A phenylalanine sits in a loop just after a cysteine-glycine-cysteine stretch, amid a binding site built from loops and short helices. It belongs to our target, a cysteine-rich VLP domain-containing protein from Bacillales, and the binder is a nanobody. Every structure and binding effect here is predicted by computer; none is measured in a laboratory.

Target sequence: MSSKSQCKGCRDEYRVTDEQIDRILAAPMFQTDISVPNDVYERRLAECSGCPKFQYGTTCSICGCFVRIAAKYKDRACPKPGDSRWAKYA

Starting nanobody: QVQLVESGGGPVEAGGSLRLSCAASGRDFEYYAIAWFRQAPGKEREFLSVLIWLIDLSSIADSVKGRFTMSRDPAKITVYLQMNGLKPEDTAVYYCAAARNPINGYYVPESEVDDWGQGTQVTVSS

In silico complex, binder last:
Amino acid sequence: MSSKSQCKGCRDEYRVTDEQIDRILAAPMFQTDISVPNDVYERRLAECSGCPKFQYGTTCSICGCFVRIAAKYKDRACPKPGDSRWAKYA
Amino acid sequence: QVQLVESGGGPVEAGGSLRLSCAASGRDFEYYAIAWFRQAPGKEREFLSVLIWLIDLSSIADSVKGRFTMSRDPAKITVYLQMNGLKPEDTAVYYCAAARNPINGYYVPESEVDDWGQGTQVTVSS
Repeated sequence: MSSKSQCKGCRDEYRVTDEQIDRILAAPMFQTDISVPNDVYERRLAECSGCPKFQYGTTCSICGCFVRIAAKYKDRACPKPGDSRWAKYA
Repeated sequence: QVQLVESGGGPVEAGGSLRLSCAASGRDFEYYAIAWFRQAPGKEREFLSVLIWLIDLSSIADSVKGRFTMSRDPAKITVYLQMNGLKPEDTAVYYCAAARNPINGYYVPESEVDDWGQGTQVTVSS
């Protein structure tokens, strides 16, 4: 089984725990208007939790991003080509 | 804003080692990802490594993995790039960079860098 190059962010060396993600999300910047409203955030997470590209309970295999962090941002969208599951927040 | 000051560059013989330092300061620096880039003459700037400060998670670009490692010293508010087995093609200006929106642990696009250091020259002679 090859795990190289198809999802660089999915490699074991880049895995994080939920506690580590919690520490990042505690940063004051996430209490500002860069973050989507909580109901939007929860809907984004629900879309990702049912997505086959969601790996290890943390990571989108398309971008290698930590989903719980990426989904916070107003100016980000689901990166799935041709089938984005959530758009940038207005 | 984060202020970044690189040091530790200089001439080195092929096969040798250097440790670069990047001293960080400024409001809220701990919420940044700190990265190393390099730029050889006439080339595009190349991503080398990133460290997410809050969780001390670092990653190294595949092109230098096995030779370069990244670490931090929280007491000195400093990140390091340890470079071993240096080759002439490693000759470049090395830049420390800070990005405030870390969404992954493996890569920082140049377009997402918020603050750059002034750079430190590394010159590897054969």

Numbering runs sequentially along each chain, without an antibody scheme. Each mutant is compared with the parent, the best design so far.

## Aspartate at 31

Q: In CDR1, Tyr31 rests against target Ala27 and Pro28. What does Y31D do?

A: Predicted binding is greatly reduced, and the mutant cannot be placed on the target with confidence. A short, charged side chain probably suits this nonpolar patch poorly.

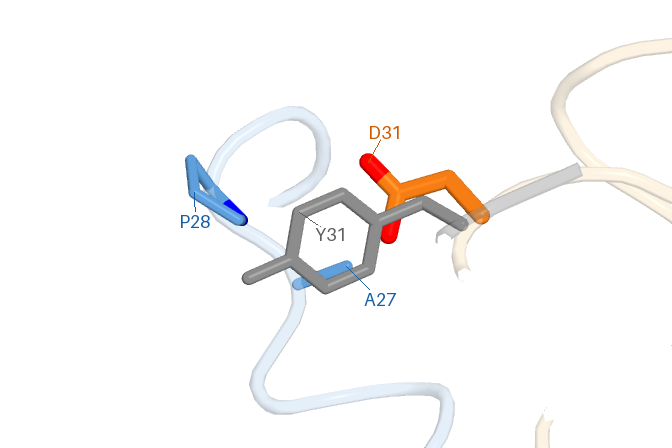
Y31D beside target Ala27 and Pro28, with the old side chain gray, the new one orange and target residues blue. These views use one predicted model apiece and draw its polar contacts as dashes; the text follows the consensus of the predictions, so the two can differ.

## Three positions in CDR3

Q: Asn101 lies against target Tyr73, Pro102 grazes target Ile69 and Tyr73, and Gly105 brushes target Tyr14 and Phe66. How do N101S, P102F and G105S fare together?

A: Predicted binding is improved, and this mutant becomes the parent. Ser101 stays on Tyr73, and its backbone hydrogen-bonds to target Arg76. Phe102 meets target Ile24, while its backbone bonds to Tyr73. Ser105 bonds to the Tyr14 backbone and packs against Phe66. The loop seems to fit more closely, though no single substitution can take the credit.

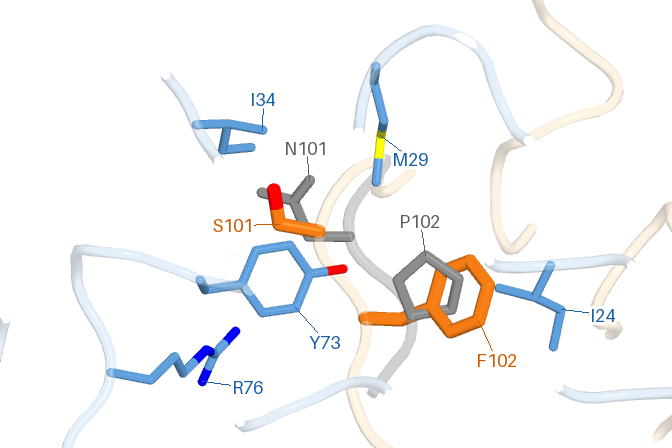
N101S and P102F with target Ile24, Met29, Ile34, Tyr73 and Arg76.

## Tryptophan at 59

Q: Ser59 of CDR2 touches target Tyr14. What follows from S59W?

A: The mutant badly underperforms in silico. Trp59 reaches target Lys8 as well as Tyr14, but binder Tyr106 leaves Tyr14, and binder Ser101 loses its bond to target Arg76. The bulky ring may crowd CDR3.

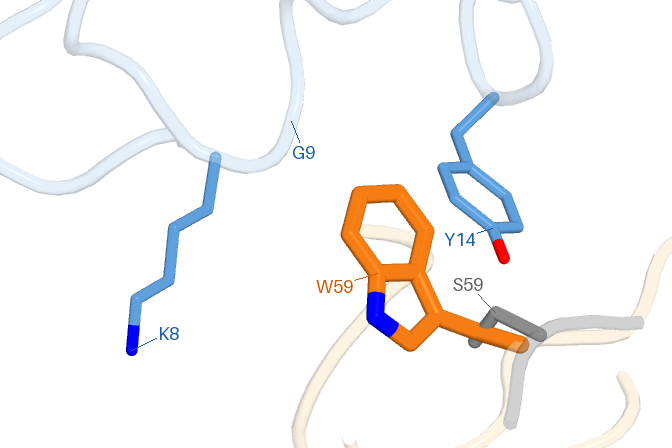
S59W with target Lys8, Gly9 and Tyr14.

## Lysine at 105

Q: Binder Ser105 bonds to the target's Tyr14 backbone and contacts its Phe66. How does S105K compare?

A: It is predicted to weaken binding sharply. Lys105 keeps both interactions, but binder Tyr106 loses its bond to the target's Cys63 backbone, and binder Leu54 stops packing against target Arg23. Fitting in a long, charged chain probably disturbs the surrounding interface.

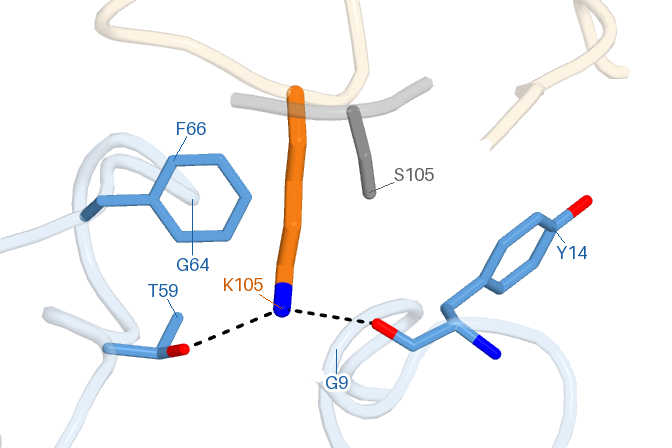
S105K with target Gly9, Tyr14, Gly64 and Phe66.

## Tryptophan at 54

Q: Leu54 of CDR2 leans on target Arg23 and hydrogen-bonds to it through its own backbone. What happens with L54W?

A: This substitution is expected to hurt. Trp54 bonds to the Arg23 backbone and covers target Ile24 and Ala27. However, binder Ser105 and Tyr106 lose their bonds to target Tyr14 and Cys63, with Tyr106 switching to target Gly64, and binder Asp62 nears the like-charged target Glu13. The larger ring appears to shift the whole fit.

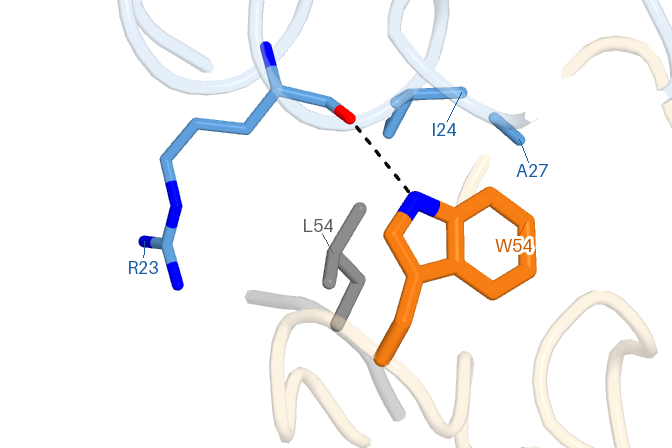
L54W with target Arg23, Ile24 and Ala27.

## Arginine at 106

Q: Tyr106 of CDR3 nestles against target Lys8, Gly9, Tyr14 and Gly64, and bonds to the target's Cys63 backbone. What is the effect of Y106R?

A: Predicted binding falls steeply. Arg106 retains only Tyr14, and binder Asp62 loses its salt bridge to target Arg11. Glycines leave backbone exposed, which a flat ring tipped with a hydroxyl probably matches better than a flexible, charged chain.

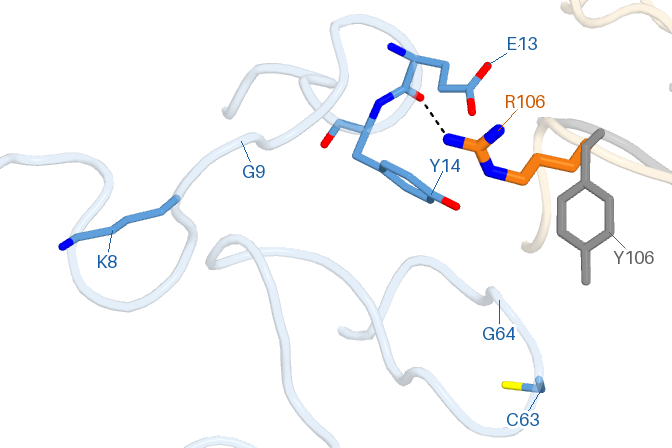
Y106R with target Lys8, Gly9, Glu13, Tyr14, Cys63 and Gly64.

## Asparagine at 100

Q: Arg100 of CDR3 lies along target Met29. Where does R100N leave the design?

A: It underperforms the parent in silico. Asn100 still touches Met29, so the contacts do not explain the loss.

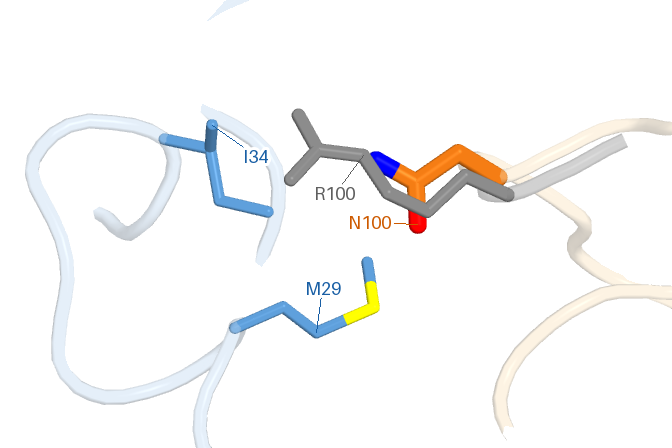
R100N with target Met29 and Ile34.

## Positions 55, 100 and 105

Q: Binder Ile55 contacts target Gln20 and Ile24, binder Arg100 touches target Met29, and binder Ser105 engages target Tyr14 and Phe66. What do I55F, R100L and S105T do together?

A: The combination is predicted to weaken binding. Phe55 trades Gln20 for target Arg23, and Leu100 stays on Met29. Thr105 lacks the bond to Tyr14 and only skims Ile24 and Phe66. That missing bond may matter, but the effects cannot be separated.

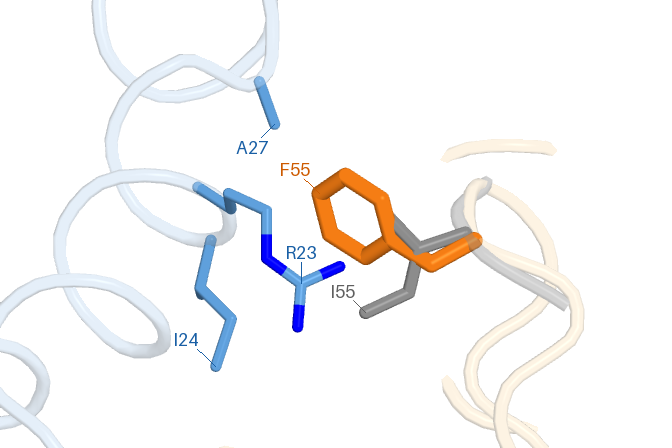
I55F with target Arg23, Ile24 and Ala27, the old binder laid onto the new pose.

## Tryptophan at 105

Q: What about S105W, replacing the binder serine that touches target Phe66 and bonds to the target's Tyr14 backbone?

A: Predicted binding is much reduced. Trp105 contacts Phe66 but makes no bond to Tyr14. Since lysine does poorly even with that bond, limited room is the likelier shared cause.

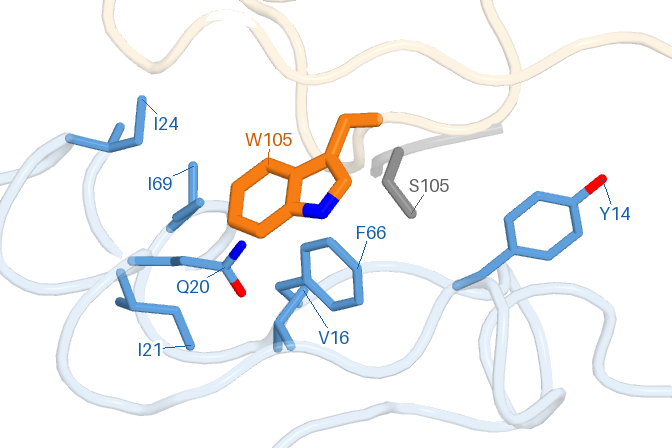
S105W with target Tyr14, Val16, Gln20, Ile21, Ile24, Phe66 and Ile69.

## Positions 31, 100 and 105

Q: Binder Tyr31 covers target Ala27 and Pro28, binder Arg100 meets target Met29, and binder Ser105 engages target Tyr14 and Phe66. How do Y31L, R100G and S105G fare?

A: Together they are expected to hurt considerably. Leu31 touches Ala27, Pro28 and Met29, but the glycines make only glancing contact, and the bond from position 105 to Tyr14 disappears. Removing side chains may loosen CDR3, though this mutant cannot apportion the loss.

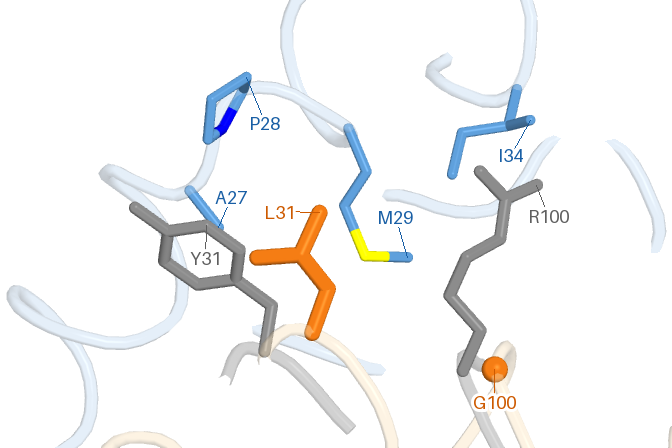
Y31L and R100G with target Ala27, Pro28, Met29 and Ile34.

## Leucine at 31

Q: What does Y31L do alone, where binder Tyr31 rests on target Ala27 and Pro28?

A: Here predicted binding is heavily reduced, so this substitution could account for the preceding result. Leu31 touches the same residues, while binder Leu54 stops packing against target Arg23. Hydrophobicity seems insufficient; flat rings often stack well against proline.

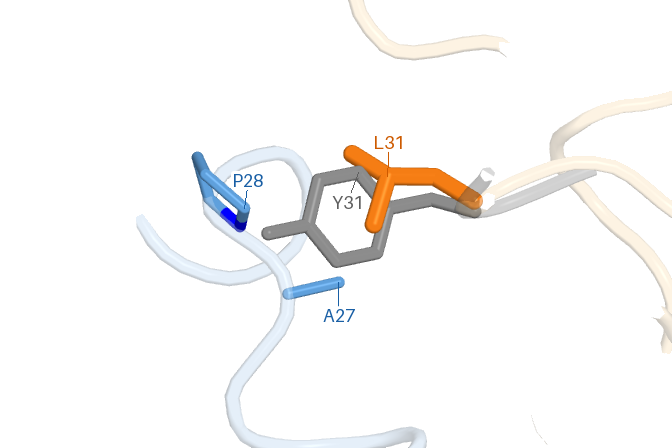
Y31L with target Ala27 and Pro28.

## Glycine at 57

Q: Leu57 of CDR2 only grazes the target from Glu13 through Val16. What comes of L57G?

A: It is predicted to weaken binding. Gly57 has no lasting target contact, and binder Leu54 shifts its packing from target Arg23 to Ile24. The leucine may help shape CDR2, which glycine would make more flexible.

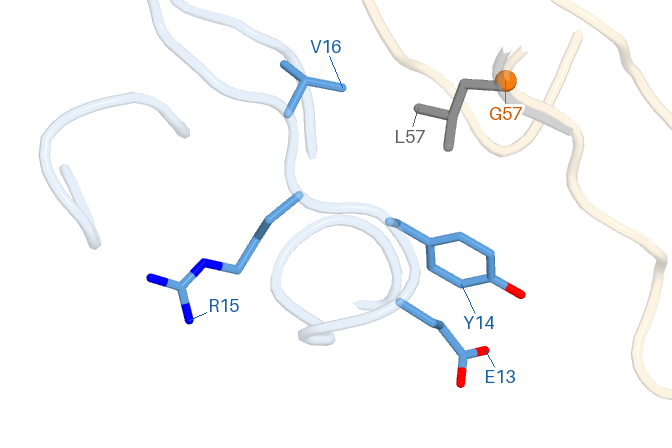
L57G with target Glu13, Tyr14, Arg15 and Val16.

## Histidine at 31

Q: How does Y31H compare with binder Tyr31 on target Ala27 and Pro28?

A: Predicted binding is essentially unchanged, and the parent stays. His31 keeps both contacts. Set beside aspartate and leucine, this suggests that an aromatic ring is what counts.

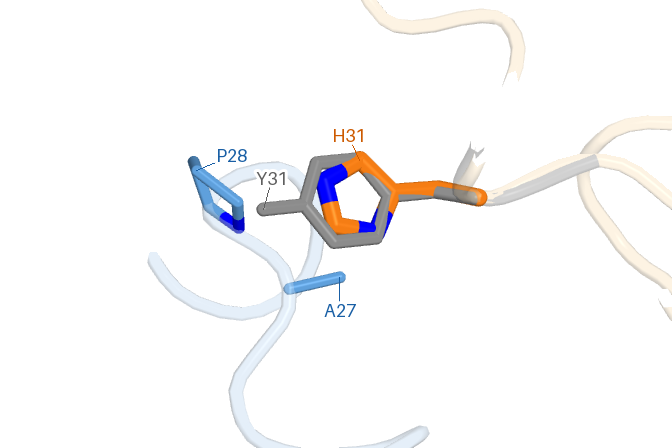
Y31H with target Ala27 and Pro28.

## Methionine at 100

Q: Binder Arg100 contacts target Met29. What does R100M bring?

A: Predicted binding is reduced. Met100 still meets Met29, though binder Leu54 no longer packs against target Arg23. Neither polar asparagine nor long, nonpolar methionine matches arginine, so its charged tip may matter, but no contact shows how.

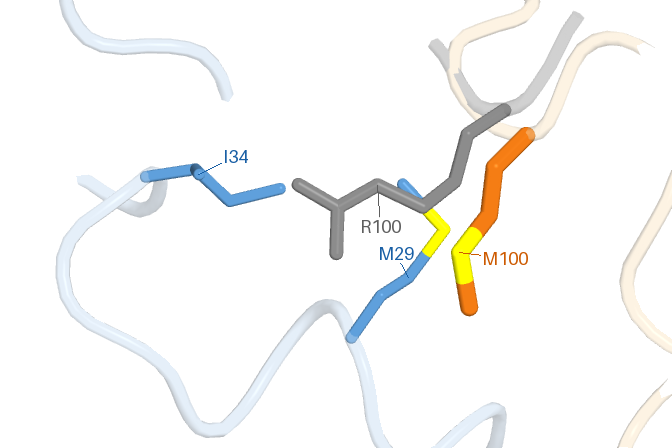
R100M with target Met29 and Ile34.

## Threonine at 55

Q: Ile55 of CDR2 sits against target Gln20 and Ile24. What is the result of I55T?

A: The mutant underperforms in silico. Thr55 keeps both partners, but being smaller and more polar, it probably covers the nonpolar Ile24 less well.

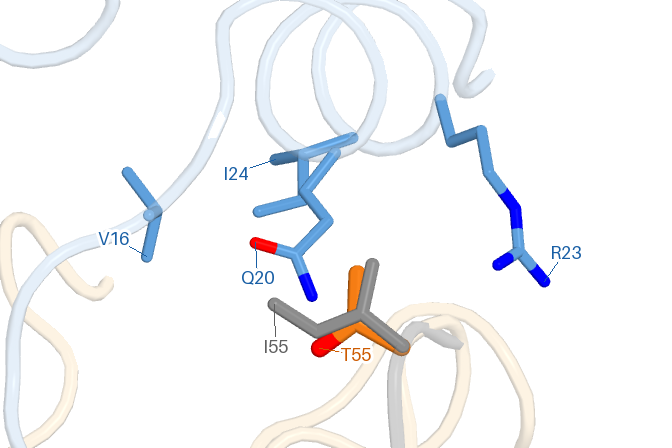
I55T with target Val16, Gln20, Arg23 and Ile24.

## Tryptophan at 102

Q: Binder Phe102 contacts target Ile24, and its backbone bonds to target Tyr73. What does F102W do?

A: It leaves predicted binding about the same, so Phe102 is retained. Trp102 preserves those interactions and also reaches target Phe66 and Ile69. There seems to be room for a larger ring, but extra contact brings no clear gain.

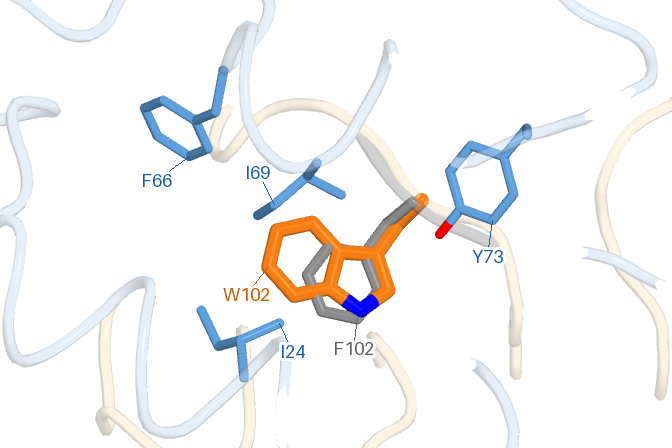
F102W with target Ile24, Phe66, Ile69 and Tyr73.

## Tyrosine at 103

Q: Ile103 of CDR3 packs against target Cys65, Ala70, Tyr73 and Arg76, and pairs backbone to backbone with target Phe66. How does I103Y fare?

A: The mutant outperforms in silico and becomes the parent. Tyr103 keeps all these interactions and adds a hydrogen bond to Arg76, while binder Ser101 and Glu112 lose their hydrogen bond and salt bridge to that arginine. A ring that both packs and bonds there apparently outweighs those losses.

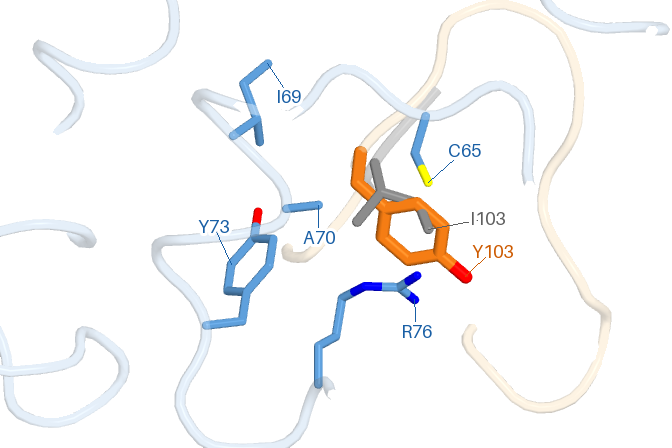
I103Y with target Cys65, Ile69, Ala70, Tyr73 and Arg76.

## The resulting design

The best design carries N101S, P102F, I103Y and G105S, all in CDR3. Its predicted binding is greatly improved over the start, and its modelled interface is moderately confident.

Final sequence: QVQLVESGGGPVEAGGSLRLSCAASGRDFEYYAIAWFRQAPGKEREFLSVLIWLIDLSSIADSVKGRFTMSRDPAKITVYLQMNGLKPEDTAVYYCAAARSFYNSYYVPESEVDDWGQGTQVTVSS

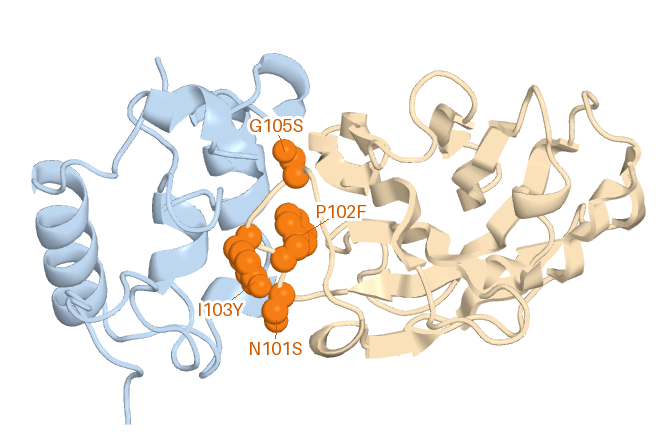
The whole final complex, with the target pale blue, the binder pale orange and side chains that differ from the start as orange spheres.

## What this target wants

The predictions favor a CDR3 that combines aromatic packing with hydrogen bonds involving backbone. Binder position 102 takes phenylalanine or tryptophan against target Ile24. Tyrosine suits binder position 103, beside target Tyr73 and Arg76, and position 106, over target Gly9 and Gly64 with a bond to Cys63. A small serine fits binder position 105 between target Tyr14 and Phe66. Arginine is preferred at binder position 100, while Ser101 is untested alone.

Outside CDR3, the predictions favor tyrosine or histidine at binder position 31 against target Pro28, and aliphatic side chains at 54, 55 and 57, with Leu54 and Ile55 on the target helix bearing Ile24. Framework Asp62 and Lys65 form salt bridges with target Arg11 and Glu13, though neither is varied here.

On the binder, the predictions argue against tryptophan at 54, 59 or 105, lysine at 105, loss of the ring at 31 or 106, and trimming 55 or 57. A substitution that adds contacts can still be expected to hurt when it disturbs those its neighbors make.